Target, the Activator of Hsp90 ATPase homolog 1-like protein from Bacillales (possibly a single domain of it): MIYQLYFSVSGEYEKIDYWVPLMNYFLSQSDTIEIHCWNEEAVVVEETKSMLKGSFETITENNLTIFKGNKALNVVTHLLSNNVNIEGEIKWFSIFLSKNSTTIFHSEHWGMEFFAPNVNEKDIAFIKSVMPIETNFNQYK

Starting binder, a nanobody (VHH) of 114 residues: QVQLVESGGGLVQAEGSLRLSCLVSGDISWILSMGWYRQAPGKQREFVARISRSGSTKYADSVRGRFTISKDNSKKTLYLQMGSLQPEDTAVYYCRLKSYEPYWGQGTQVTVSS

The site is rich in glutamate. Target loops supply Glu12, Glu14, Glu40, Glu41, Glu87 and Glu89, along with Gly11, Asn85, Ile86, His109 and Trp110, while strands supply Trp38, Phe93, Met112 and Glu113. The nanobody meets this surface with all three CDRs and with its framework residues Tyr37 and Phe47. Numbering runs sequentially along each chain and follows no antibody scheme.

All structures and binding effects described here are computed, and none has been measured. Each mutant is made from, and compared with, the baseline: the best design so far, initially the starting nanobody.

L32K/S52Y alters CDR1 and CDR2 together. Binder Leu32 rests against the target's Glu89, Trp110 and Met112, and binder Ser52 hydrogen-bonds to target Glu14. The result is a large predicted loss, and the pair is dropped. The mutant has no reliable bound arrangement from which to read contacts. Lysine may be a poor partner for tryptophan and methionine despite the nearby acid, or tyrosine may be too bulky for the serine's place, but the two effects cannot be separated.

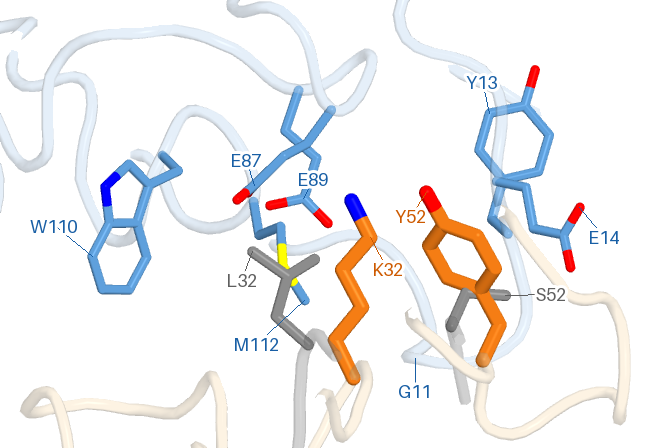
L32K/S52Y near target Glu14, Glu89, Trp110 and Met112, with old side chains in gray, new ones in orange and target residues in blue. These views use one predicted model apiece and draw its polar contacts as dashes; a bond that most other predictions lack is treated as absent in the text.

In R50W/P102A, the CDR2 residue replaced is Arg50, which forms a salt bridge with target Glu89, lies against Glu87 and hydrogen-bonds to its backbone. Pro102, in CDR3, sits on the target's Trp38 and Trp110. This mutant also shows a large predicted loss, with its placement on the target uncertain. Tryptophan cannot supply the arginine's charge, and alanine offers the aromatic rings less surface than proline, so either change could be responsible.

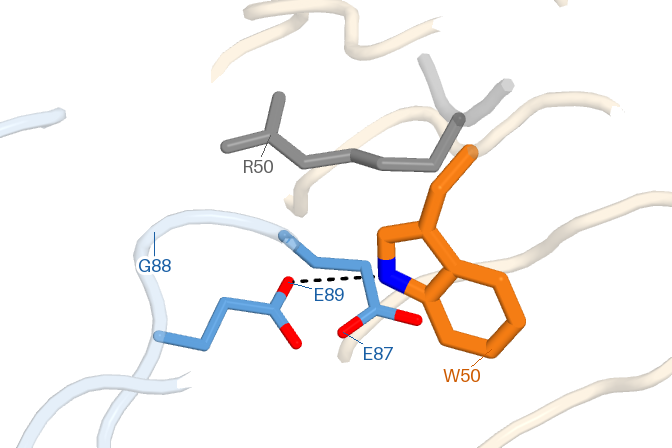
The R50W change beside target Glu87, Gly88 and Glu89.

R96Q acts on a CDR3 arginine that forms a salt bridge with target Glu41. A predicted loss follows, so the arginine stays. Gln96 makes no lasting contact with the target. Binder Arg50 also shifts, giving up its bonds to Glu89 and the Glu87 backbone for a salt bridge with Glu87. Removing a positive charge from this acidic region probably costs attraction and may unsettle the neighbouring charge pairs.

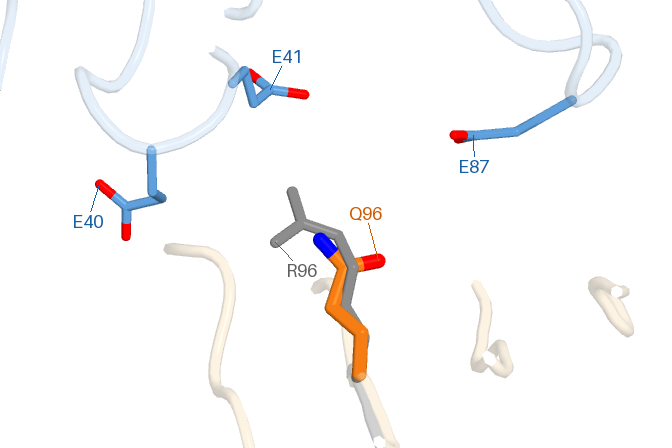
R96Q with target Glu40, Glu41 and Glu87.

R53G removes the side chain of a CDR2 arginine that leans on target Gly11. Predicted binding is essentially unchanged, and the baseline stays as it is. Gly53 has no consistent contact, and the hydrogen bond to target Glu14 passes from binder Ser52 to Ser56. Arg53 has no salt bridge to lose, which may explain why it is dispensable even on an acidic target.

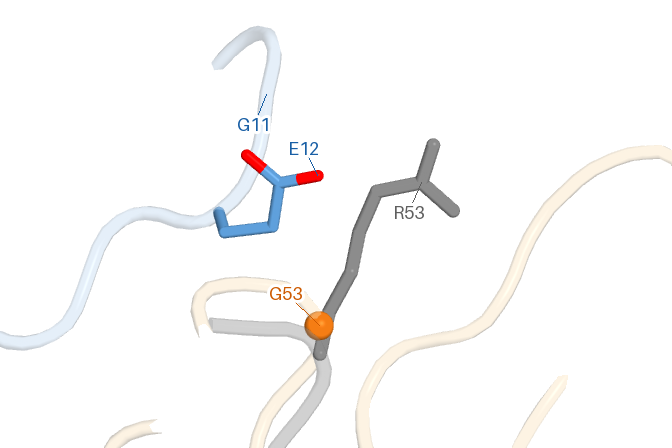
R53G next to target Gly11 and Glu12.

K98T replaces a CDR3 lysine that makes salt bridges with the target's Glu41, Glu87 and Glu89 while lying against Trp110. The predicted loss is large, and no dependable complex emerges. Lysine seems well suited to this spot, since its hydrocarbon stem can cover an aromatic ring while its charged tip sits among carboxylates. Threonine has neither the reach nor the charge.

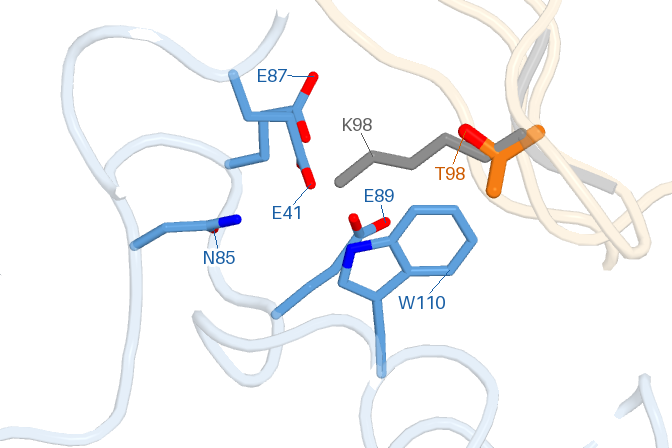
K98T, overlaid on the earlier design's pose, among target Glu41, Asn85, Glu87, Glu89 and Trp110.

Both changes in W30Y/L32F fall in CDR1, where Trp30 covers target His109 and Met112, and Leu32 contacts Glu89, Trp110 and Met112. Together they give a large predicted loss and are discarded. With the binding position unresolved, the cause is open. Tyrosine is smaller and more polar than tryptophan, and phenylalanine is larger and flatter than leucine, so this patch may need a particular shape as well as hydrophobic character.

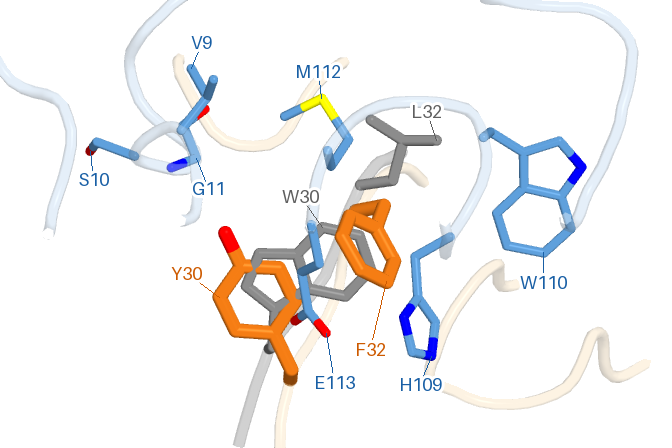
W30Y/L32F facing target His109, Trp110, Met112 and Glu113.

P102T puts threonine in place of the CDR3 proline that lies on target Trp38 and Trp110. It registers a predicted loss, and the proline is retained. The model cannot place this mutant with confidence. A short side chain bearing a hydroxyl is plausibly a poorer match for the tryptophan rings than proline's nonpolar ring.

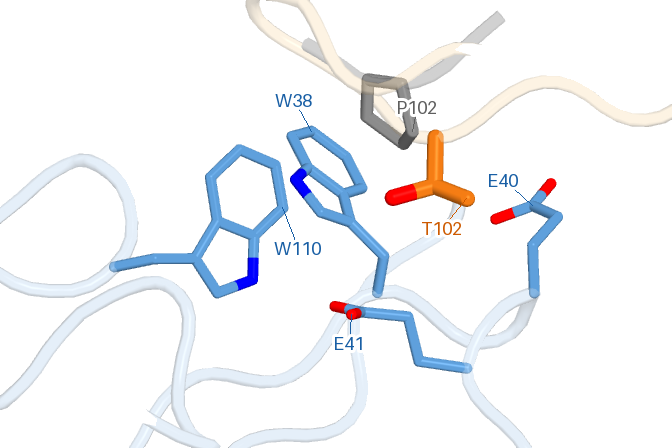
P102T near target Trp38, Glu40, Glu41 and Trp110.

S54G trims a CDR2 serine that touches target Glu12 and Glu14 and hydrogen-bonds to the latter. This brings a predicted gain, and the mutant becomes the baseline. Gly54 bonds to Glu14 through its backbone, and binder Lys58 picks up a hydrogen bond to the backbone of target Ile86. Glycine tolerates backbone angles that other residues disfavor, so it may let the loop settle against Glu14 with less strain.

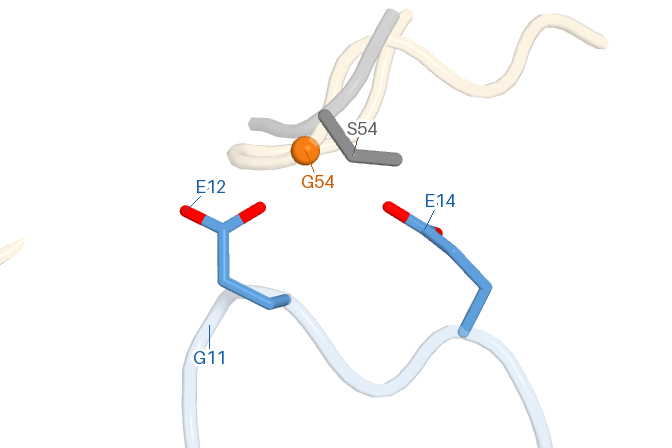
S54G beside target Gly11, Glu12 and Glu14.

R50D/R53G replaces two CDR2 arginines: Arg50, which engages target Glu87 and Glu89, and Arg53, which rests on Gly11. The outcome is a large predicted loss, with no trustworthy bound structure, and the pair is rejected. Because R53G alone is neutral in the starting design, R50D is the likelier cause. Aspartate removes the salt bridge and brings a negative charge toward the glutamates, where repulsion is expected.

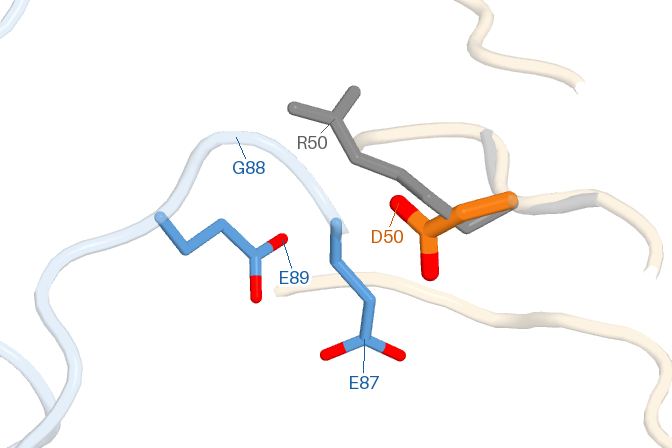
The R50D change, overlaid on the earlier design's pose, with target Glu87, Gly88 and Glu89.

G54R introduces arginine at the CDR2 glycine whose backbone bonds to target Glu14. The comparison shows a predicted loss, so Gly54 remains. Arg54 lies against Glu12 and Glu14 but forms no salt bridge with either. The backbone hydrogen bond disappears, as does the one from binder Lys58 to target Ile86. With both serine and arginine behind glycine, backbone freedom or lack of bulk appears to matter more here than a complementary charge.

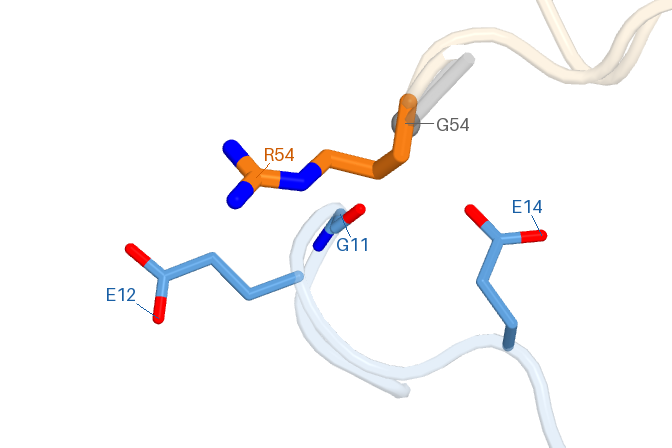
G54R with target Gly11, Glu12 and Glu14.

S33T adds a methyl group to the CDR1 serine that hydrogen-bonds to target Glu89. It produces a large predicted loss and leaves the binding mode in doubt. Threonine keeps the hydroxyl, so the contacts alone do not explain the size of the effect. Its branch might crowd the interface or turn the hydroxyl away from Glu89.

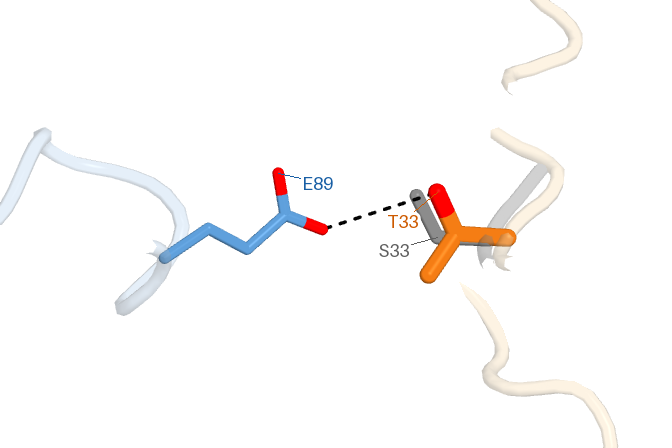
S33T opposite target Glu89.

P102L changes the CDR3 proline, which in the current baseline contacts target Trp38 and Glu40. The predicted gain is large, and Leu102 joins Gly54 in the baseline. The leucine reaches Trp38, Glu41 and Trp110, and binder Tyr100 gains a backbone hydrogen bond to target His109. Meanwhile the binder gives up the salt bridges from Arg96 to Glu41 and from Lys98 to Glu87, and the bond from Lys58 to Ile86. A longer nonpolar side chain probably fills the space by the tryptophans well enough to outweigh those polar contacts.

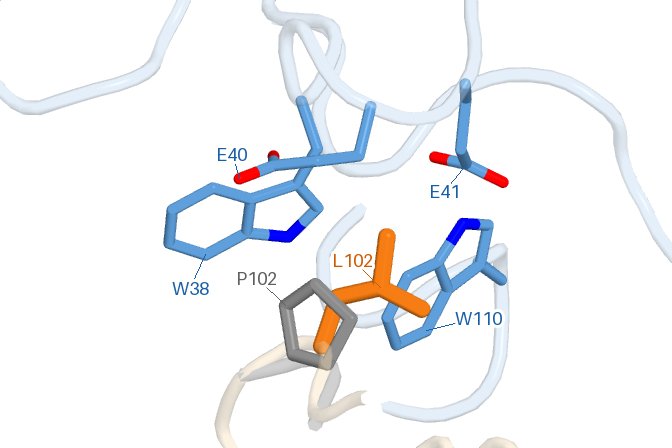
P102L with target Trp38, Glu40, Glu41 and Trp110.

K98H substitutes histidine for the CDR3 lysine, which now pairs with target Glu41 and Glu89 and still lies on Trp110. A large predicted loss results, without a convincing bound model, and lysine is kept. Histidine is shorter and mostly uncharged at neutral pH. Taken with K98T, this suggests that the position needs a long, positively charged side chain.

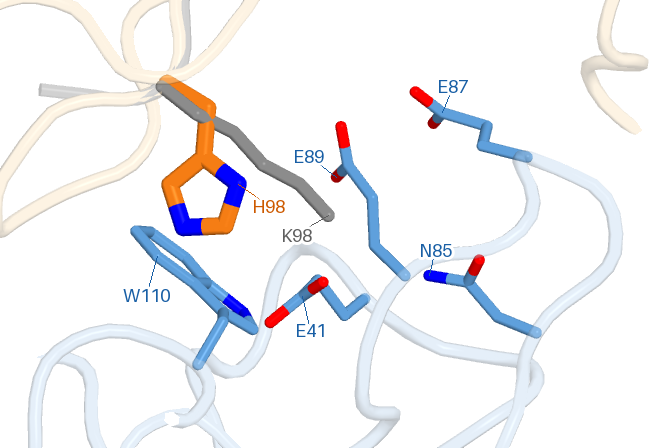
K98H, overlaid on the earlier design's pose, among target Glu41, Asn85, Glu87, Glu89 and Trp110.

L102A shortens the CDR3 leucine that contacts target Trp38, Glu41 and Trp110. The mutant suffers a large predicted loss and is set aside. Ala102 only grazes Trp38, Glu40 and Glu41. Binder Tyr100 loses its backbone bond to His109, and Arg53 leaves Gly11. The salt bridges from Arg96 to Glu41 and from Lys98 to Glu87 return without making up the difference. Along with the proline and threonine results, this points to nonpolar bulk as the useful property at position 102.

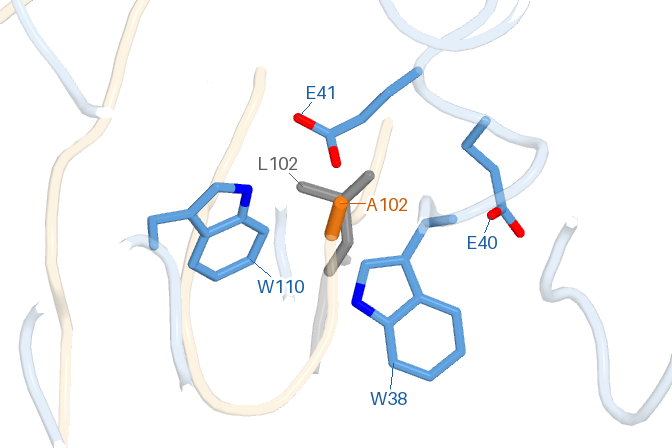
L102A near target Trp38, Glu40, Glu41 and Trp110.

Y100Q/E101I alters neighbouring CDR3 residues. Tyr100 rests on target His109 and bonds to it through the backbone, while Glu101 lies against target Trp38. The pair gives a predicted loss and is not carried forward. Gln100 keeps the backbone bond but no longer stacks against His109, and Ile101 still contacts Trp38. The missing aromatic contact is a plausible cause, although neither change is tested alone.

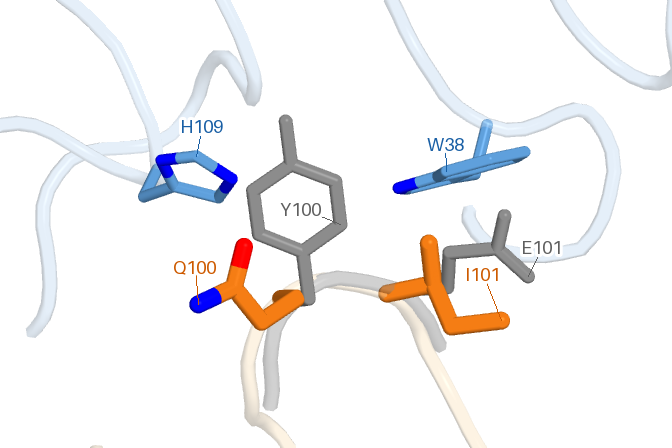
Y100Q/E101I beside target Trp38 and His109.

R53G/K58V combines two CDR2 changes, at Arg53, which touches target Gly11, and at Lys58, which lies against target Glu87. Here there is a predicted gain, and both changes enter the baseline. Gly53 just brushes Gly11 and Glu12, Val58 keeps the contact with Glu87, and binder Ser56 gains a hydrogen bond to Glu14. Neither old residue forms a salt bridge, so shedding their long, flexible side chains may cost little. The earlier neutral result for R53G hints that K58V contributes, but that result comes from a different background, and valine is never tested alone.

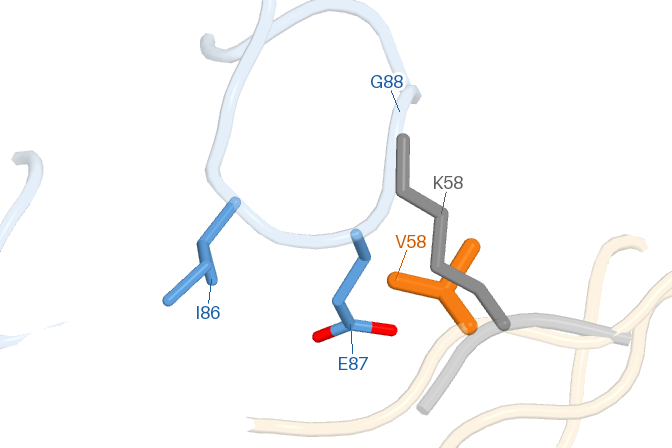
The K58V change with target Ile86, Glu87 and Gly88.

The best design overall carries R53G/S54G/K58V/P102L. It shows a large predicted gain over the starting nanobody, and its interface is modelled with confidence. In this complex binder Arg96 pairs with target Glu87, and framework Trp104 contacts target Glu40.

Final sequence: QVQLVESGGGLVQAEGSLRLSCLVSGDISWILSMGWYRQAPGKQREFVARISGGGSTVYADSVRGRFTISKDNSKKTLYLQMGSLQPEDTAVYYCRLKSYELYWGQGTQVTVSS

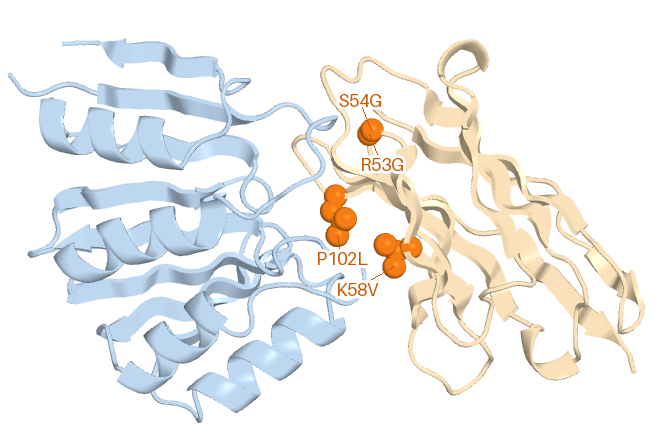
The whole final complex, with the target in pale blue, the binder in pale orange and the side chains that differ from the start as orange spheres.

For this target, the predictions favor positive charge where it pairs directly with the glutamates at positions 41, 87 and 89. That means Lys98, Arg96 and probably Arg50 on the binder, with a small Ser33 bonding to Glu89 and framework Tyr37 and Phe47 lying against Glu87. They also favor nonpolar cover for the target's Trp38, Trp110, His109 and Met112. Leucine at binder position 102 has the clearest support, while Trp30, Leu32 and Tyr100 are supported only by paired changes. Near target Glu14, small CDR2 residues are preferred, with glycine at 54 and hydrogen bonds from Ser52 and Ser56.

The predictions argue against short or uncharged replacements for Lys98, glutamine at 96, an acid at 50, branching at 33, and small or polar residues at 102. They give no support to adding positive charge indiscriminately, since arginine at 54 brings a predicted loss and the best design does without the basic residues at 53 and 58.